# Editing an antibody Fv against a PepSY domain-containing protein

The target was a PepSY domain-containing protein from Enterococcaceae.

Target sequence: MNEPLAKEDISFDLNGNIPKLYIKGQEAGVVSMTNHYVTSHIWGEGTNAITFVYLTNDDPKQKVLSIDRITGEVMNQ

Starting Fv: VH: EVQLVQSGPELKKPGASVKVSCKASGYTFTKGFLNWVRQAPGQGLEWMGWINTNTGKTTYADDFKGRFVFSLDTSVSTAYLQISSLKAEDTAVYYCERIPYPHNWGQGTLVTVSS VL: DIQVTQSPSSLSASVGDRVTITCITSTDIKLALNWYQQKPGKVPKLLISGASFLQPGVPSRFSGSGSGTDFTLTISSLQPEDVATYYCLQAYDYPWTFGQGTKVEIK

The predicted pose of the binder on its target:
């Protein structure tokens, strides 16, 4: 049985030229990264989500990980 | 600068073998995967499989299980594709491709199999 | 196997035209789709990974969109140097499969 990733399992560093993603302390291969930010307004709540398409050291299938940066919720695995 | 430099063109007869090389430079060879991709003359791209350059583990598409073998020599940062019992339908350009980042293709190796 | 149906097989357009190419997959592949450009006589080049991530050095007139089963590559204003065959690849499940390609020409 595969356990879903928790917020504590994930870290990332966007400060360099290349985004870095770590899953349970192991560096993952980032295929794409998108940060979607929409500020709050009168027609709806804002959005701040980061989505990675990534691969792991043992399997290069492209996998998806989304994080709601406002709530900390891990989504869309 | 990331580069994948492949060996030169090969002309072979049916039944022979060929070994295509793909030499990497400009990145840590033992991190990531190398895809092998085939393109028959005038045709589209076809995924053959990959090799994990850290572990040497391979995956092959079904049509490439058997006569096609991926291997590595990490001491010279080189991957190999060996094709045994060559057939005329093996005539194609064979590419190595690094994934995921930094991404690059080798220049391709034409293998021609004819009587 | 996941089938990838690319359309159109070929197209001819004028410089400055908006060009769209589609790939439809037989199953949900989430965002696991790449786009490649192969100019005549050249090696393929990755344009877009993970459905929408534009690779470094690729002109901003290229964009990718879609998720699930329907994906689009768009060239907002076709240029002479964009003459090529374009391929999509699903990298969601094995075997990974390319679309059959779309040949783009200038009228």
């Amino acid at each position: 049985m595969n356990e879903p990733l928790a917020k504590e399992d994930i870290s990332f560093d966007l400060n360099g030229n290349i985004p870095k993603l770590y899953i349970k302390g192991q560096e993952a291969g980032v295929v794409s990264m998108t940060n979607h930010y929409v500020t709050s307004h009168i027609w709806g709540e804002g959005t701040n989500a980061i989505t990675f398409v990534y691969l792991t050291n043992d399997d290069p299938k492209q996998k998806v990980l989304s994080i709601d940066r406002i709530t900390g919720e891990v989504m869309n695995q | 600068e990331v580069q994948l430099v492949q060996s030169g063109p090969e002309l072979k007869k049916p039944g022979a073998s060929v070994k295509v090389s793909c030499k990497a430079s400009g990145y840590t060879f033992t991190k990531g995967f190398l895809n092998w991709v085939r393109q028959a003359p005038g045709q589209g791209l076809e995924w053959m499989g990959w090799i994990n350059t850290n572990t040497g583990k391979t995956t092959y598409a079904d049509d490439f299980k058997g006569r096609f073998v991926f291997s590595l020599d990490t001491s010279v940062s080189t991957a190999y594709l060996q094709i045994s019992s060559l057939k005329a339908e093996d005539t194609a350009v064979y590419y190595c491709e690094r994934i995921p980042y930094p991404h690059n293709w080798g220049q391709g190796t034409l293998v021609t199999v004819s009587s | 196997d996941i089938q990838v149906t690319q359309s159109p097989s070929s197209l001819s357009a004028s410089v400055g035209d908006r060009v769209t190419i589609t790939c439809i997959t037989s199953t949900d592949i989430k965002l696991a789709l790449n786009w490649y450009q192969q100019k005549p006589g050249k090696v393929p080049k990755l344009l877009i990974s993970g459905a929408s991530f534009l690779q470094p050095g690729v002109p901003s007139r290229f964009s990718g969109s879609g998720s699930g089963t329907d994906f689009t590559l768009t060239i907002s204003s076709l240029q002479p140097e964009d003459v090529a065959t374009y391929y999509c690849l699903q990298a969601y499940d094995y075997p990974w499969t390319f679309g059959q390609g779309t040949k783009v020409e200038i009228k």

All structures were computed, and each edit's effect was inferred from the predicted interface, not measured.

## The light chain across the target's strands

Trial 1 was L:L31I/L:G50L (H: and L: mark the antibody's heavy and light chains, each numbered sequentially; target residues have no prefix). My guess from the prediction was that it weakened binding severely. L:L31 had rested against V53 and V64, while L:G50 had grazed V31, S32, V53 and Q62. The variant could not be placed reliably. A leucine may not have fitted where glycine lay so close to the target, though the isoleucine could also have been responsible. The starting design remained the baseline.

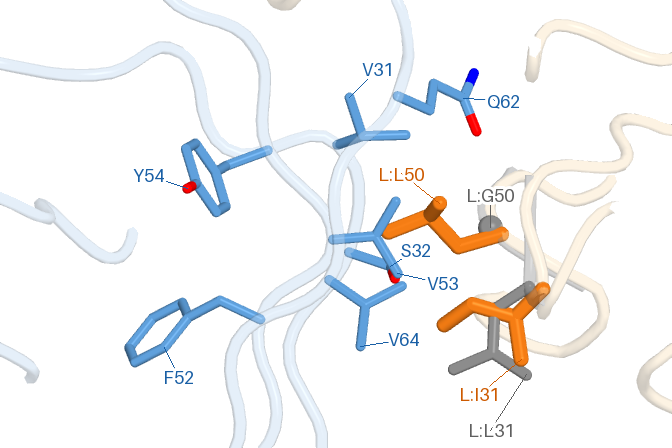
L:L31I/L:G50L laid onto the earlier pose near V31, S32, V53, Q62 and V64, with old side chains gray, new ones orange and target residues blue. The close-ups each come from a single predicted structure, whose polar contacts are dashed; some don't hold up in repeat predictions, and the text doesn't count them.

With L:N34W/L:S49T, in trial 2, the antibody was expected to bind far worse. L:N34 had hydrogen-bonded to Q62, and the framework residue L:S49 to the backbone of V31. No trustworthy pose emerged, so I could only infer that a bulky indole or an added methyl group interfered with these closely fitted polar contacts.

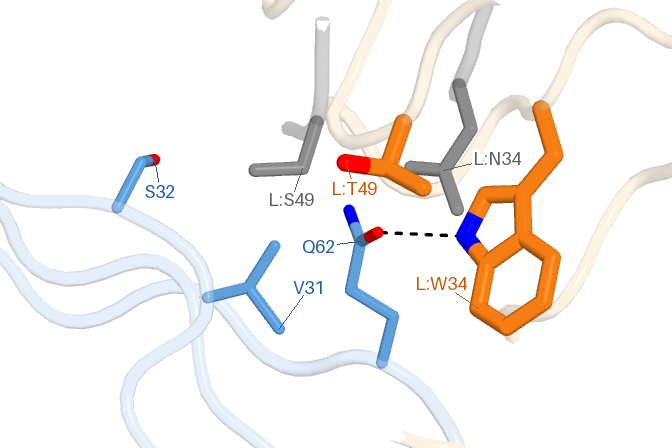
L:N34W/L:S49T beside V31, S32 and Q62.

Trial 3 introduced L:L33Y/L:F53R. Predicted affinity improved, and this became the baseline. L:F53 had simply leaned on S32; the arginine kept that contact and added hydrogen bonds to the backbone of V30 and V31. Arginine is a long, flexible donor, well suited to exposed carbonyls. L:Y33 also hydrogen-bonded to Q62, which the leucine had only brushed, but did so through its backbone, so any benefit from the ring was probably indirect. Either edit could have supplied the gain.

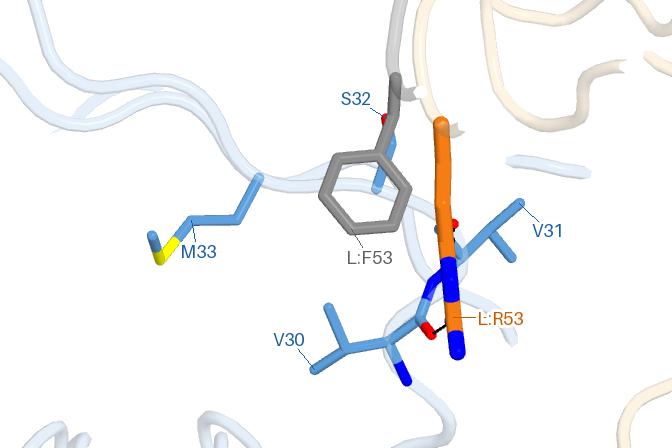
L:F53R beside V30, V31, S32 and M33.

## CDR-H3 and the light chain around V31

Checked in silico, H:Y101F/L:A32T looked like an upgrade in trial 4, and both edits were carried forward. H:Y101 had made no consistent contact in the baseline, whereas phenylalanine settled against V31, perhaps because a ring without a hydroxyl better suited that nonpolar side chain. L:T32 lay against Q62 as the alanine had. Nearby, L:R53 gained contact with V31 and L:L31 let go of V64. The shares of the two edits could not be separated.

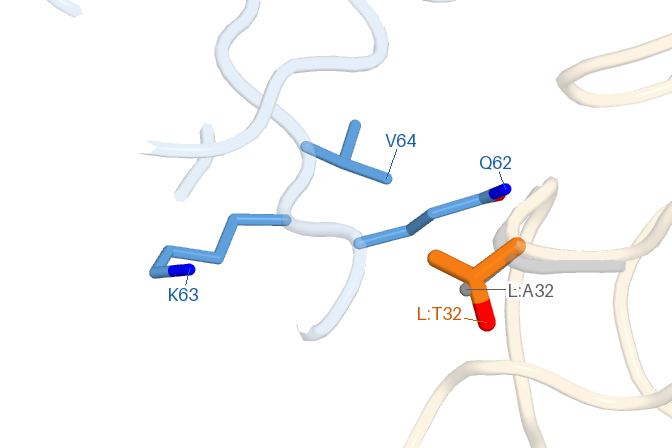
L:A32T beside Q62, K63 and V64.

For trial 5, L:S49Q/L:S52A, my reading of the model was much weaker binding. Glutamine still touched V31 but lost the serine's hydrogen bond to its backbone, while L:52 was peripheral with either residue. H:F101 gained contact with G29, but the bonds from H:N52 to N57 and L:Y33 to Q62 disappeared, as did the packing of L:R53 against S32. Such scattered losses suggested that the longer side chain had nudged the whole Fv.

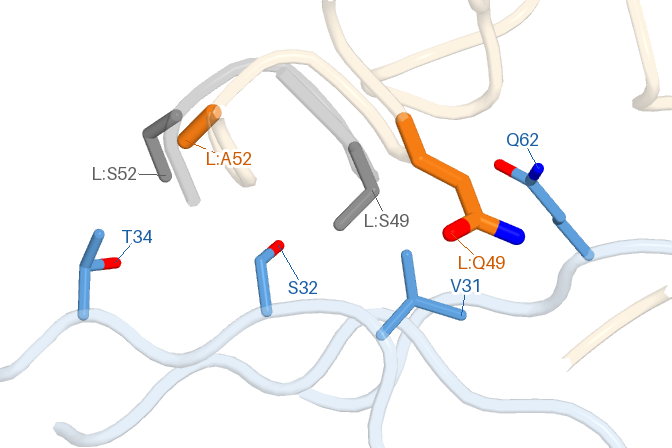
L:S49Q/L:S52A beside V31, S32, T34 and Q62.

## CDR-H1 and CDR-L1 along the N57–Q62 loop

Given H:F33H/L:L31W in trial 6, the Fv was predicted to bind much worse. H:F33 had lain along N57, D58, D59 and P60. Histidine hydrogen-bonded to the N57 backbone but covered only N57 and P60, and the tryptophan met V64 where leucine had met V53. The new bond apparently could not offset reduced coverage of the loop, extra bulk over the strands, or both.

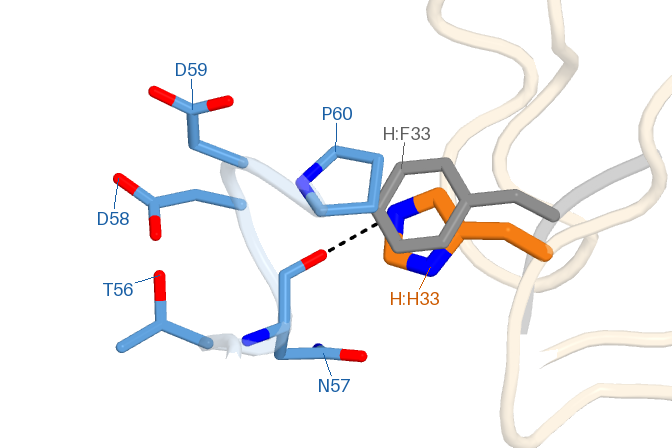
H:F33H beside target residues T56 through P60.

Trial 7 put H:F33Y/L:L31N at the same positions. Computed affinity fell steeply, and there was no dependable pose to inspect. Both edits added polarity to side chains that had served for packing, H:F33 against the loop and L:L31 against V53. Burying a hydroxyl or amide without a partner is costly, which offered a plausible explanation.

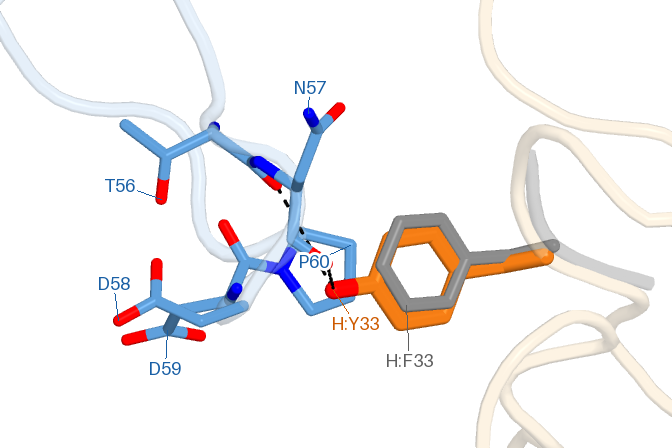
H:F33Y with the T56–P60 stretch of the target.

## CDR-L3 and its neighbors around P60 and K61

In trial 8, L:T32Y/L:Y92Q looked like a major downgrade in the model. L:T32 had sat against Q62, and L:Y92 had only skimmed K61 and Q62. The variant found no convincing placement. Tyrosine may have been too large at L:32, or the ring at L:92 may have supported the antibody's own loops.

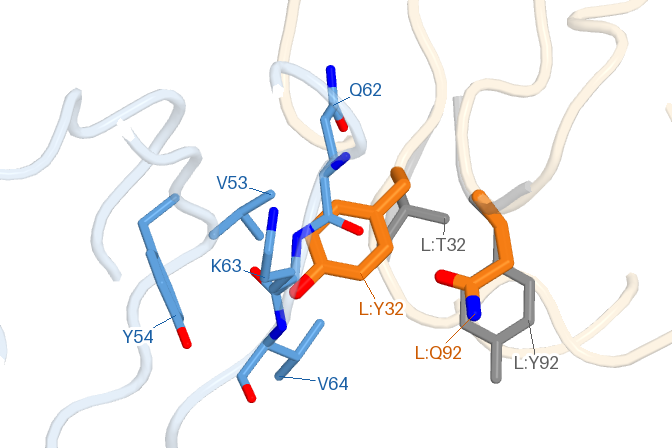
L:T32Y/L:Y92Q laid onto the earlier pose near V53, Q62, K63 and V64.

Trial 9 was L:Y33I/L:Y94F, which I took from the prediction to weaken binding greatly. Phenylalanine at L:94 kept contact with K61 and added P60, but had no hydroxyl to bond with D59. L:I33 lost the backbone hydrogen bond to Q62, while H:I99 came away from P60 and L:R53 from V31. Added packing seemed a poor exchange for polar links to this loop.

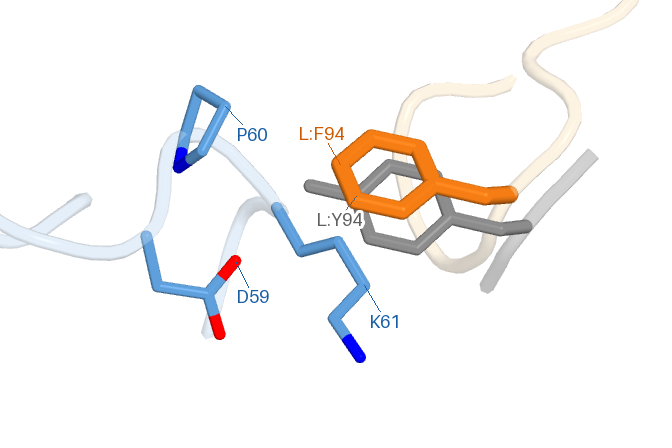
L:Y94F beside D59, P60 and K61.

With H:P100L/L:W96F, in trial 10, the antibody was predicted to bind better, and the pair entered the baseline. H:P100 had rested on L55; leucine reached V31 instead, while L:R53 gave up its packing there. The smaller ring at L:96 retained K61 and released P60. Leucine against valine is a natural hydrophobic match, but the contacts alone did not explain the gain or assign it to either edit.

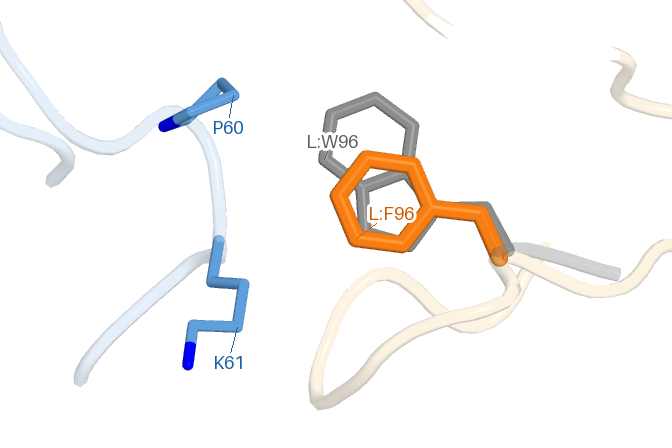
L:W96F beside P60 and K61.

## CDR-H1 and CDR-L1, from the rim inward

Trial 11 brought H:K31E/L:K30M. Predicted affinity was about the same, so the baseline stood. Neither lysine nor glutamate at H:31 engaged the target consistently. Methionine at L:30 preserved the packing against V64 but lost the hydrogen bond to the Q77 backbone. Unless the edits offset each other, that bond was probably worth little.

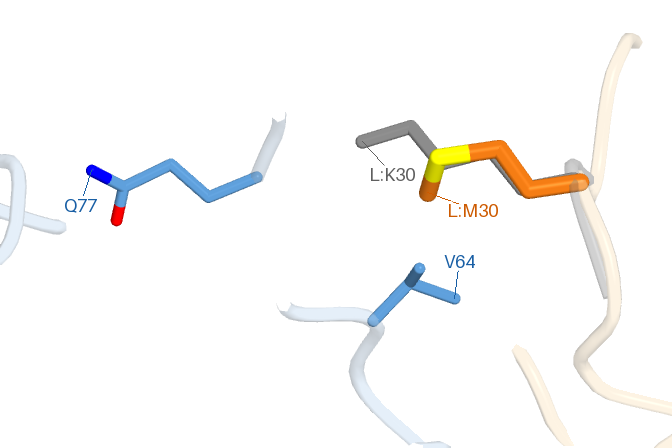
L:K30M beside V64 and Q77.

Modelled in trial 12, H:F33A/L:L31F looked like a downgrade. Alanine exchanged the ring's broad packing for a backbone hydrogen bond to N57, and L:F31 only grazed V53, Q62 and V64, where leucine had been seated on the valines. The heavy chain found new contacts: H:T30 bonded to N57 through its backbone, H:W50 met D58, and H:N52 bonded to D58. The light chain, however, lost the L:D93 salt bridge to K61 and the bonds from L:Y94 to D59 and L:K30 to Q77. The target may have shifted toward the space the ring vacated.

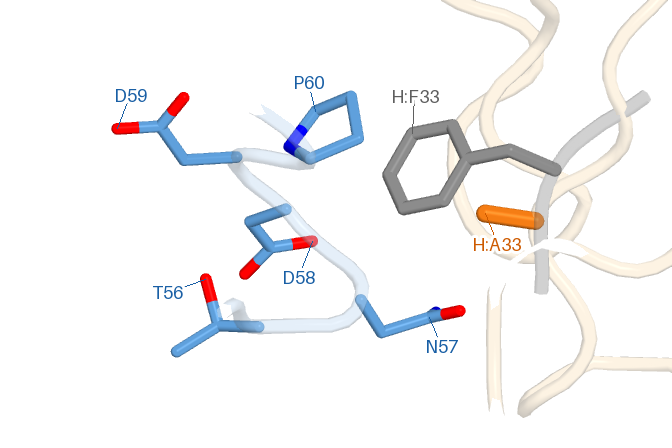
H:F33A beside target residues T56 through P60.

## CDR-L1 around Q62 and V64

For L:L31F/L:Y33R, trial 13, my guess from the model was a large loss of affinity. L:F31 held V64 but not V53. L:R33 kept the backbone bond to Q62, and L:R53 gained one to the V31 backbone, so the contacts hardly accounted for the size of the drop. The side chain at L:33 usually points into the antibody's core, where a charge would be poorly tolerated.

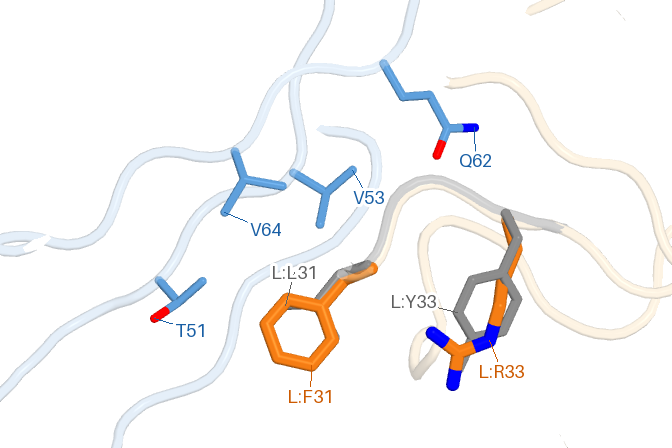
L:L31F/L:Y33R beside T51, V53, Q62 and V64.

Once L:T32I/L:N34T was made in trial 14, binding was expected to be far worse. Isoleucine added V64 to the threonine's contacts with Q62 and K63, and L:R53 gained a bond to the V31 backbone. But the shorter L:T34 no longer reached Q62, and the backbone bond from L:Y33 went too. I inferred that hydrogen bonding to Q62 mattered more than extra packing around it.

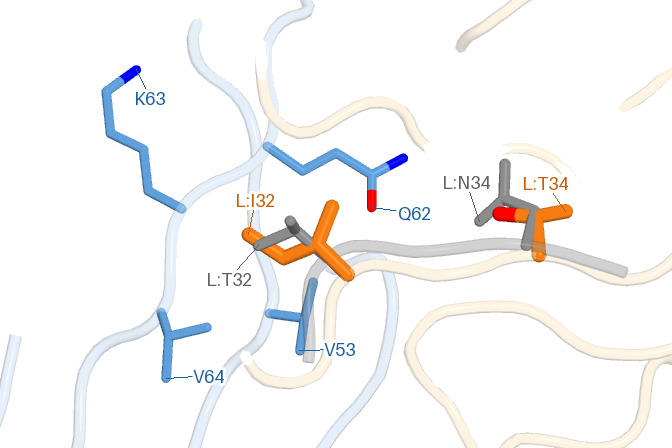
L:T32I/L:N34T beside V53, Q62, K63 and V64.

## The heavy-chain loops and the light-chain margins

Trial 15 was H:F33L/L:S52D. Modelled affinity worsened. Leucine touched N57 and P60 but left D58 and D59 uncovered, and the aspartate stayed as marginal to S32 and T34 as the serine had been. L:Y94 and L:F96 picked up P60, while the L:D93 salt bridge to K61 and the L:Y33 bond to Q62 were lost. Hydrophobicity alone seemed not to replace a flat ring, although the new charge might also have contributed.

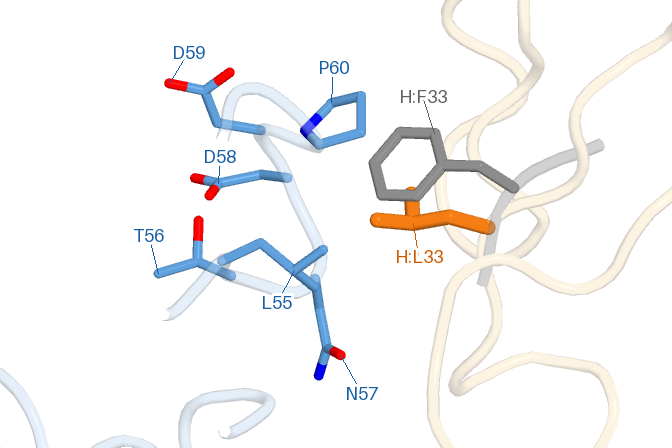
H:F33L beside target residues L55 through P60.

Checked computationally, H:L100Q/L:Y92E looked like a severe downgrade in trial 16, with no reliable pose. Glutamine put an amide where leucine had covered V31, plausibly spoiling a hydrophobic contact. Glutamate replaced a tyrosine at the fringe of K61 and Q62, and any attraction to that lysine was evidently insufficient.

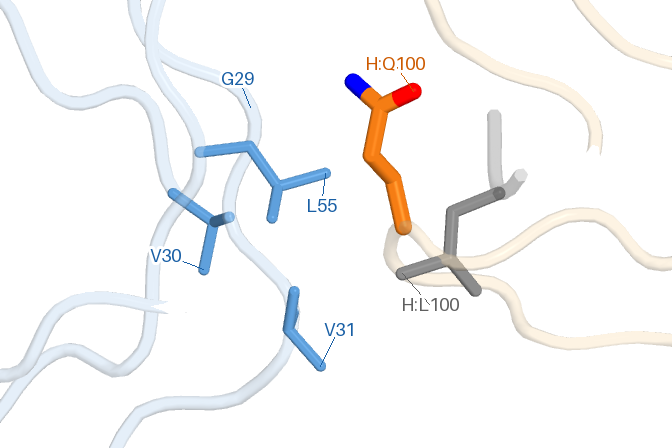
H:L100Q beside G29, V30, V31 and L55.

## The interface as a whole

The best design came from trial 10 and carried L:L33Y/L:F53R, H:Y101F/L:A32T and H:P100L/L:W96F. It was predicted to bind far better than the starting Fv, with moderate confidence in the modelled interface.

Final Fv: VH: EVQLVQSGPELKKPGASVKVSCKASGYTFTKGFLNWVRQAPGQGLEWMGWINTNTGKTTYADDFKGRFVFSLDTSVSTAYLQISSLKAEDTAVYYCERILFPHNWGQGTLVTVSS VL: DIQVTQSPSSLSASVGDRVTITCITSTDIKLTYNWYQQKPGKVPKLLISGASRLQPGVPSRFSGSGSGTDFTLTISSLQPEDVATYYCLQAYDYPFTFGQGTKVEIK

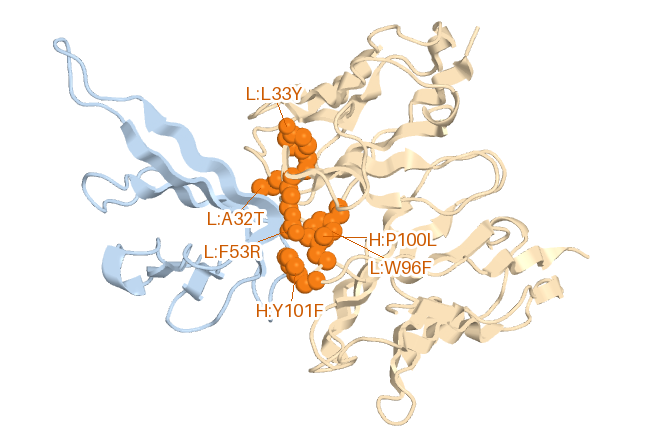
The final complex, with the target pale blue, the binder pale orange and side chains that differ from the start as orange spheres.

Along the target's N57–Q62 loop, the predictions favored aromatic packing combined with specific polar partners. Phenylalanine at H:33 spanned N57 to P60, H:W50 and H:I99 met P60, and L:F96 met K61. H:N52 bonded to the N57 backbone, the L:Y94 hydroxyl to D59, and the acidic L:D93 paired with K61. Q62 was held by L:N34 and the backbones of L:Y33 and L:A91, with a compact threonine alongside at L:32.

Over the strands, they favored hydrophobic side chains: leucine at L:31 on V53 and V64, leucine at H:100 on V31, and phenylalanine at H:101 on G29, V30 and L55. The V30–S32 stretch also took hydrogen bonds, from a small serine at L:49, the backbone of L:G50 and a long arginine at L:53.

Because edits always came in pairs, each preference remained an inference. With that caveat, the predictions argued against replacing H:F33 or L:L31, crowding L:32, L:49 or L:50, making H:100 polar, and trading the hydrogen bonds to D59, Q62 or the V31 backbone for more packing.